Side-chain choices for a minibinder against a biotin/lipoyl attachment protein

A tryptophan on a beta strand, met by a pair of binder phenylalanines, is the most distinctive residue of this site. It belongs to a biotin/lipoyl attachment protein from Cyclobacteriaceae, which presents a largely hydrophobic set of strands to a 64-residue, two-helix minibinder. Nothing here is measured: both the structures and the binding effects are computational predictions.

Target sequence: MYKVTLGKQTVSVESTGNQYTVEGSPLEWDIRRIKENHFHILYKNRSLNLEVIGWDEPQKILRVKLNGRMAELEIKDPRDLLLEKLGIRDTRSSLHSDIKAPMPGLILKIPVTIGQSVAKGDTLLVLEAMKMENVIKSPQDGTIKAITVSQGQSVEKNQLLVQF

Starting binder: SNLEELSDEEFNEALSIIFRIAVDQREKYLEENGIEPGSEEGKEAFMKFLEFFMAMIVAYLEKN

Predicted starting complex, target first:
Amino acid sequence: MYKVTLGKQTVSVESTGNQYTVEGSPLEWDIRRIKENHFHILYKNRSLNLEVIGWDEPQKILRVKLNGRMAELEIKDPRDLLLEKLGIRDTRSSLHSDIKAPMPGLILKIPVTIGQSVAKGDTLLVLEAMKMENVIKSPQDGTIKAITVSQGQSVEKNQLLVQF
Amino acid sequence: SNLEELSDEEFNEALSIIFRIAVDQREKYLEENGIEPGSEEGKEAFMKFLEFFMAMIVAYLEKN
Repeated sequence: MYKVTLGKQTVSVESTGNQYTVEGSPLEWDIRRIKENHFHILYKNRSLNLEVIGWDEPQKILRVKLNGRMAELEIKDPRDLLLEKLGIRDTRSSLHSDIKAPMPGLILKIPVTIGQSVAKGDTLLVLEAMKMENVIKSPQDGTIKAITVSQGQSVEKNQLLVQF
Repeated sequence: SNLEELSDEEFNEALSIIFRIAVDQREKYLEENGIEPGSEEGKEAFMKFLEFFMAMIVAYLEKN
């Protein structure tokens, strides 16, 4: 049983096999997969269109369109959400500090050094994969603690690259 | 509340709460069964995660 609380509302959802129960009653809906990444849902007199724009497995970031409205969804600590709403900006301690390769490839450049301070979005390294350059950017402000790879090195998916 | 009435920030926050619950369930399932995310089983688990995510959105809308 999973409980979802948004504002003052709490809803219980259970998954059993291929069925869902909402507040103890079977969920009666019509879900159709129009395309690989596009779902259409009918529920009573509501129509929902969910499009998956992108999924970043390492960072657990989901980009979707729900009825044409964009959302970028990521895992946030509830405490961090509260602090953000109150204007308190010290939320970086909950971010993942290790940077791992998103795919196998060749390290082309490492334009940062150990001890260097970086901001969110700064380039940490460039990876060649599938004949394309993939820029790996910092997910957070921080100081480089370790760099575990070298220019010209081949790396595997999920191999550690940079530590904060 | 009605999703159409939410600001962009409120809309993203509401969906993010639902997303966290769904992704936590998927991650637990993958770990318990030794499934790699990029495998065929991992892709199937991702589709079940999306279905669960949508079920929770509908459940929220039913209360409104």

That tryptophan is target W55, and its partners are binder F19 in helix 1 and F46 in helix 2. From here on, target residues are always labelled as such, and all other residues and all mutations are the binder's. Each variant is built on the template, meaning the best design so far.

In terms of predicted binding, F53Y, A59L and L61F together make the binder far inferior to the starting template. In the template, these helix 2 positions meet target L50 and L73, target V22, and target R46 and L48, respectively. The variant cannot be placed reliably, so it has no contacts to compare. A buried hydroxyl at 53 or crowding at 59 or 61 could be responsible.

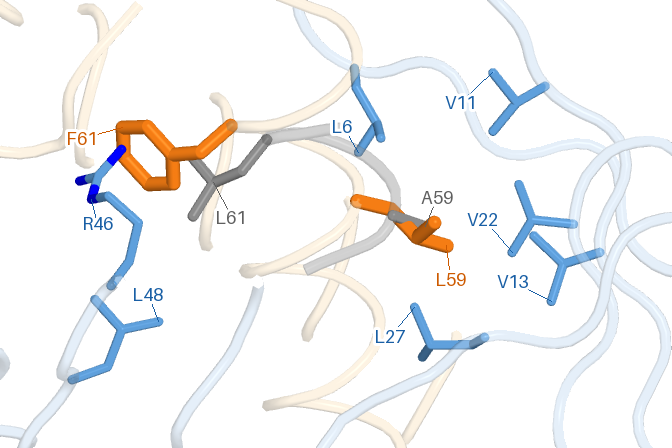
A59L and L61F near target V22, R46 and L48, with old side chains in gray, new ones in orange and target residues in blue. Each close-up shows one of several predicted models, with close polar atoms joined by dashes; the text goes by what most predictions agree on, which may be fewer bonds.

Consider L15F with Y60F. Relative to the template, predicted affinity is lowered. Position 15 in helix 1 still touches target L66 and L73, and position 60 in helix 2 keeps target L6. However, I57 loses target L66 and F53 loses target L50, which suggests that the larger ring at 15 may disturb neighbouring packing.

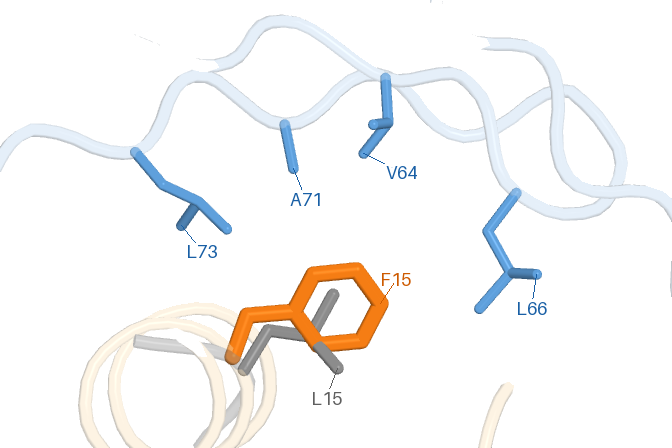
L15F beside target V64, L66, A71 and L73.

Judged against the template, the E13R, F46Y, E62Q variant's modelled hold is neither firmer nor looser. Position 13 has no lasting partner either way, and Y46 rests on target W55 as the phenylalanine does. Q62 gives up a hydrogen bond to target Y43 and a salt bridge to target K44 while staying against both, so those polar bonds look dispensable in this combination. The template is unchanged.

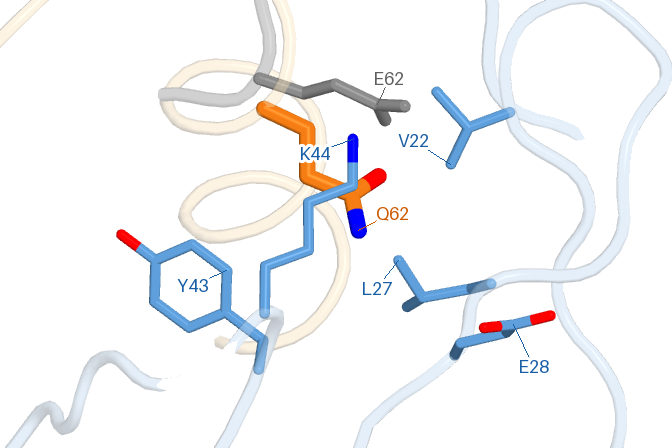
E62Q with target Y43 and K44 nearby.

M54R, A55S and L61Q, all in helix 2, are predicted to make the binder far inferior to the template. M54 normally sits among target W29, I31, F39, I41 and L50, with A55 against target Y20 and W29 and L61 against target R46 and L48. No dependable complex emerges for the variant. Pushing a charge into that greasy pocket is the obvious suspect, although all three mutations add polarity.

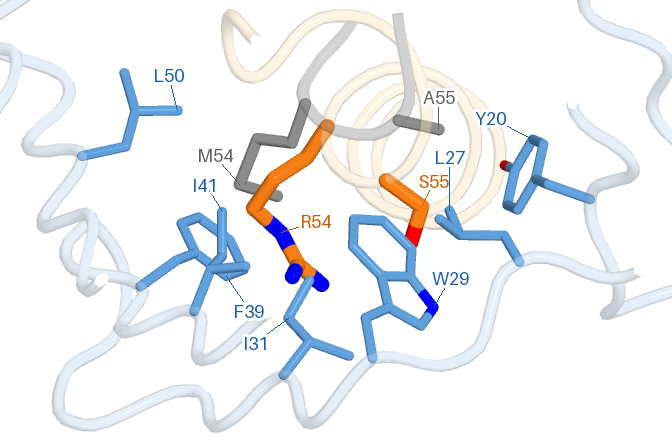
M54R and A55S among target Y20, W29, I31, F39, I41 and L50.

Take N12Q, V23L and F52L. Relative to the template, computed affinity is raised. In helix 1, Q12 keeps the hydrogen bond to the backbone of target E72, and the longer L23 trades target I75 for target W55 and K60. In helix 2, L52 preserves the ring's contacts with target Y2 and Y20. Better-fitting leucines are a plausible explanation, though no mutation is isolated. All three are carried forward.

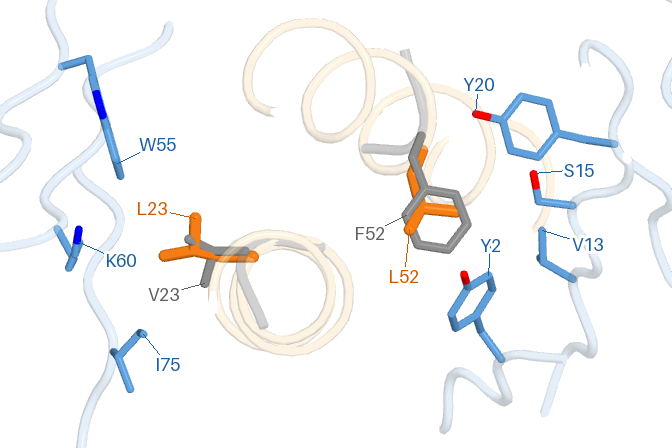
F52L and V23L with target Y2, Y20, W55, K60 and I75.

Against this new template, the F11I, R26E variant's predicted hold is much looser. F11, early in helix 1, spans target L66, R69 and A71, whereas isoleucine reaches only target R69. Further along, reversing the charge at 26 removes the salt bridge to target E57. F19 also slips off target W55, so weakening both ends may unsettle the whole helix.

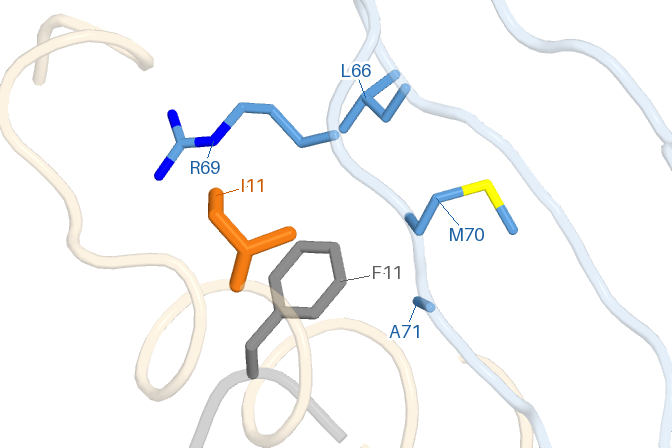
F11I next to target L66, R69, M70 and A71.

For modelled binding, S16D, L52K and L61A leave the binder far inferior to the template. D16 gains a hydrogen bond to the backbone of target E74, and K52 swaps packing against target Y2 for a hydrogen bond to it. A61, meanwhile, no longer reaches target Y43 or L48. The new polar bonds probably cannot repay the lost hydrophobic contact and the cost of stripping water from two charges.

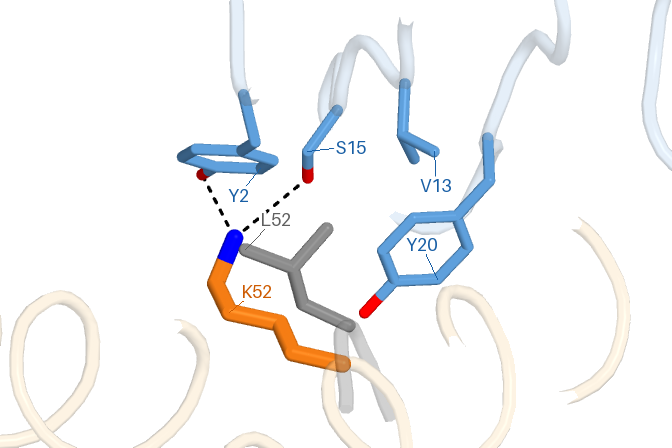
L52K beside target Y2, V13, S15 and Y20.

Now consider I18V, R26E and A59I. Expected affinity falls far below the template's. Position 18 only grazes the target with either side chain, and E26 again forfeits the bridge to target E57. I59 touches target L6 and V13 as well as the alanine's partner, target V22, but the binder shifts and F19 leaves target W55. Bulk at 59 may act as a wedge, though R26E could also explain the decline.

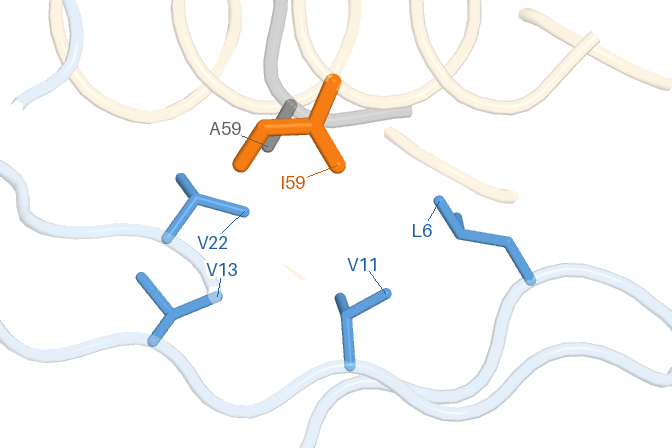
A59I among target L6, V11, V13 and V22.

Compared with the template, the Q25I, L52F, E62K variant's computed hold is looser. Position 25 stays on target Y2, and the restored F52 adds target V13 but loses its backbone hydrogen bond to target Y20. K62 trades the salt bridge with target K44 for a hydrogen bond to the backbone of target V22. Since neutral glutamine is tolerated at 62, a positive charge near target K44 may be part of the trouble.

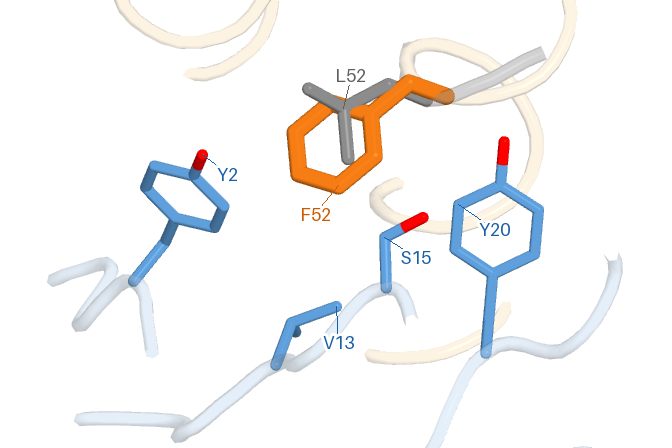
L52F with target Y2, V13, S15 and Y20.

F46L and K63M put the binder on par with the template in predicted binding. Leucine at 46 still meets target W55. At the end of helix 2, M63 keeps the lysine's contact with target V11 and bonds to target Q9 through its backbone. Both positions seem to have some latitude, but neither mutation is kept.

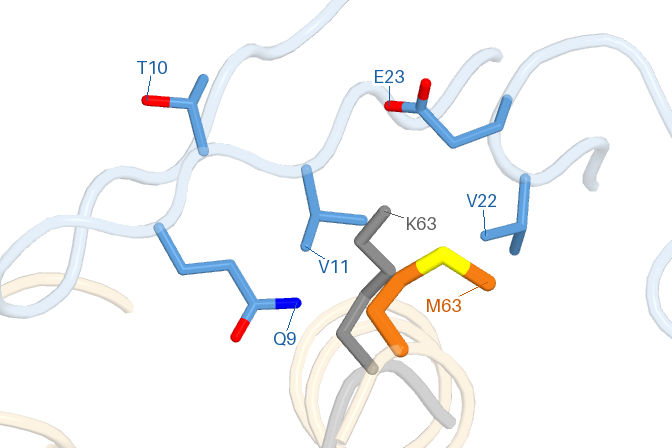
K63M near target Q9, T10, V11 and E23.

With K48L and Y60R, both in helix 2, modelled affinity is sharply lowered relative to the template. L48 cannot make the lysine's hydrogen bond to target N18 and finds no other partner. R60 still lies against target L6, but brings a charge to a nonpolar neighbour, and L61 loses target Y43. These modest changes do not fully explain so large a drop.

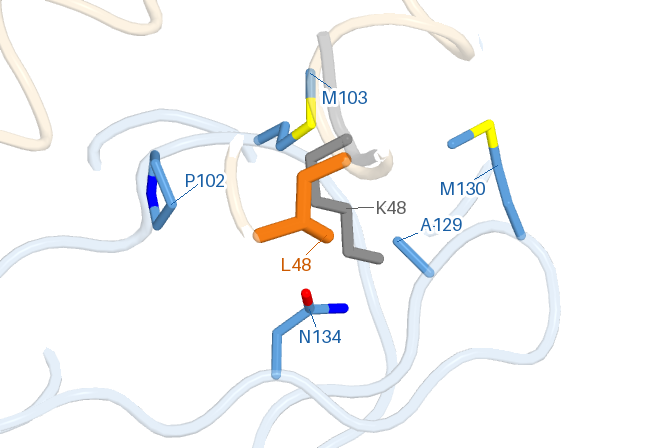
K48L shown with target P102, M103, A129, M130 and N134.

Judged against the template, the F11W, E27Q, Y60F variant's predicted hold is about the same. W11 retains target L66 and R69, and F60 retains target L6. Q27 sheds both a salt bridge to target K60 and a repulsion from target E57, which may cancel out. The template stays, and the tolerance of Y60F here hints that L15F is the costlier half of that earlier pair.

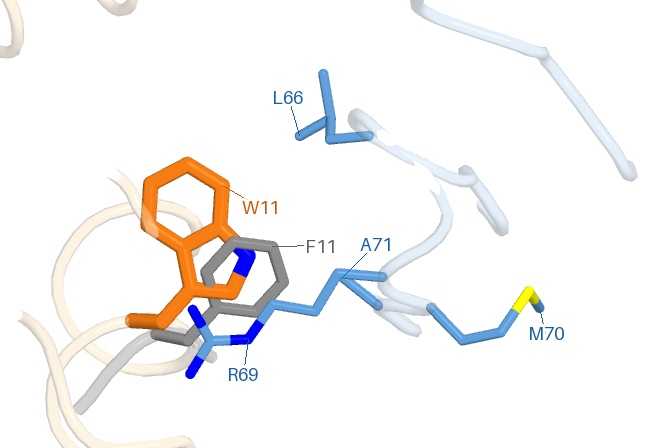
F11W beside target L66, R69, M70 and A71.

In computed binding, F19Y and M56L make the binder superior to the template. Y19 keeps the ring's contacts with target W55, L62, L73 and E74, adds target I75, and forms a hydrogen bond to the backbone of target K60. In helix 2, L56 holds target Y2 and V4 and picks up target V13. A satisfied hydroxyl and a snugger leucine could each contribute, and both pass into the template.

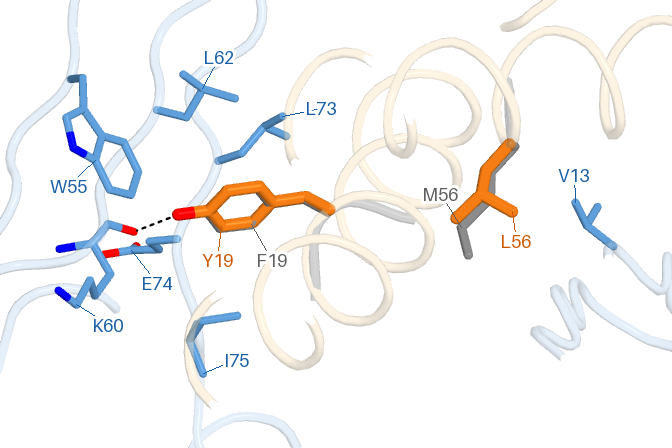
F19Y and M56L with target V13, W55, K60, L62, L73 and I75.

Consider L15Y, F46A and E62R. Predicted affinity is greatly lowered, and the variant has no trustworthy placement. In the template, L15 covers target L66 and L73, F46 covers target W55, and E62 lies against target Y43 and K44. Crowding at 15, an uncovered tryptophan and repulsion from target K44 are all plausible causes.

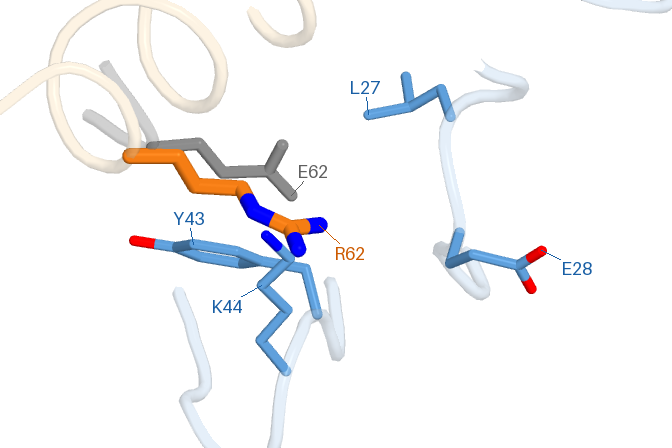
E62R near target L27, E28, Y43 and K44.

Set against the template, the L6M, A14I, K43R variant's modelled hold is firmer. M6, in the opening loop, keeps a backbone hydrogen bond to target R69, and position 43 has no regular partner before or after. I14 in helix 1 offers target L6 a larger nonpolar surface than alanine does, while F53 gains target L62 and Y60 gains target V11. Tighter packing is a reasonable guess, though the contacts do not single out a cause. All three are carried forward.

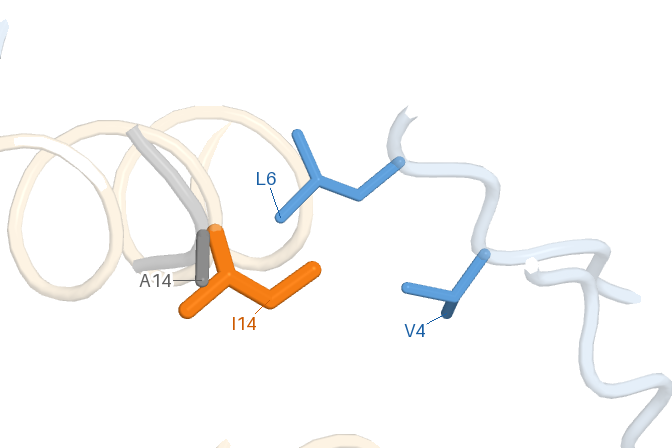
A14I alongside target V4 and L6.

Y19L, E27M and L50P are expected to make the binder far inferior to the template. They remove the ring and hydroxyl at 19, the charge that pairs with target K60, and the leucine that rests on target F39 and V52. The variant's position on the target is uncertain. Proline within helix 2 may well damage the fold itself, so the loss cannot be assigned to the interface alone.

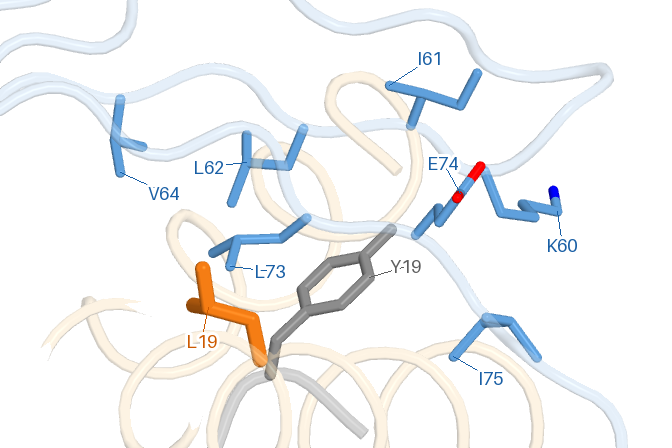
Y19L among target K60, L62, L73, E74 and I75.

Take I21L, M47W and F49R. Relative to the template, computed affinity is greatly lowered. In helix 1, L21 keeps target V4 but loses target Y2. W47 spreads over target R33, E36, N37, F39 and V52, where methionine only brushes the surface, yet R49 abandons target L62 and Y19 loses target W55. Replacing a packed ring with a charge probably outweighs whatever the tryptophan adds.

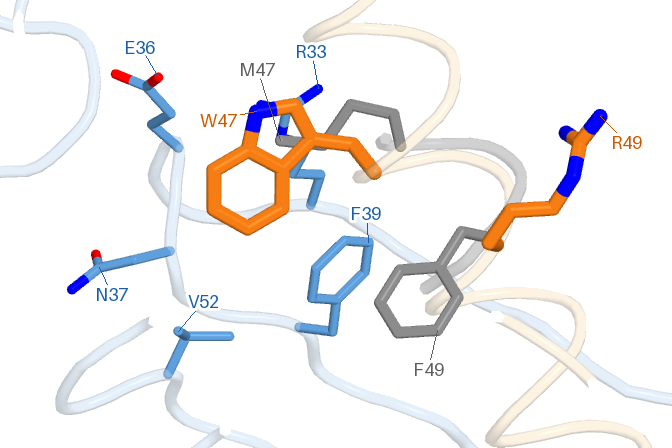
M47W and F49R with target R33, E36, N37, F39 and V52.

The best design overall carries L6M, N12Q, A14I, F19Y, V23L, K43R, F52L and M56L. It is predicted to bind far better than the starting binder, and its interface is modelled with confidence.

Final binder: SNLEEMSDEEFQEILSIIYRIALDQREKYLEENGIEPGSEEGREAFMKFLELFMALIVAYLEKN

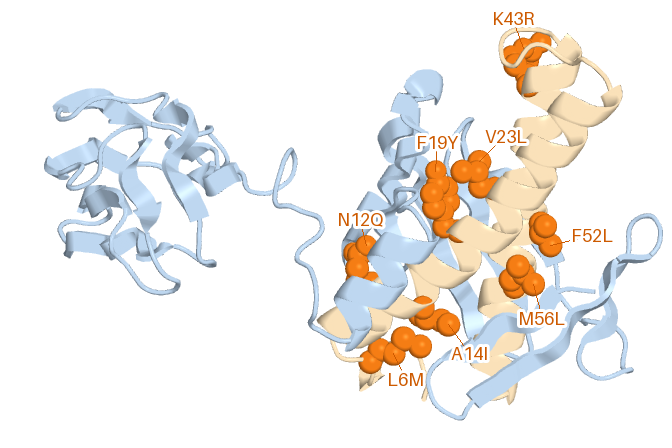
The final complex, with the target in pale blue, the binder in pale orange and the side chains that differ from the start as orange spheres.

For this target, the predictions favor a broad hydrophobic face across both helices, with the caveat that every mutation is judged in company. On helix 1, that means an aromatic at 11 against target L66 and R69, isoleucine at 14 on target L6, leucines at 15 and 23, and tyrosine at 19 to meet target W55 and the backbone of target K60. On helix 2, they favor keeping F49, L50, F53, M54 and L61, with leucines at 52 and 56, small residues at 55 and 59, a ring at 60, and a ring or leucine at 46.

At the rim, the predictions favor arginine at 26 opposite target E57, and glutamate or glutamine at 62 beside target K44. They disfavor charges at 49, 52, 54 or 60, reversed charges at 26 or 62, extra bulk at 15 or 59, and proline in helix 2. New hydrogen bonds look most useful when the hydrophobic packing around them is preserved.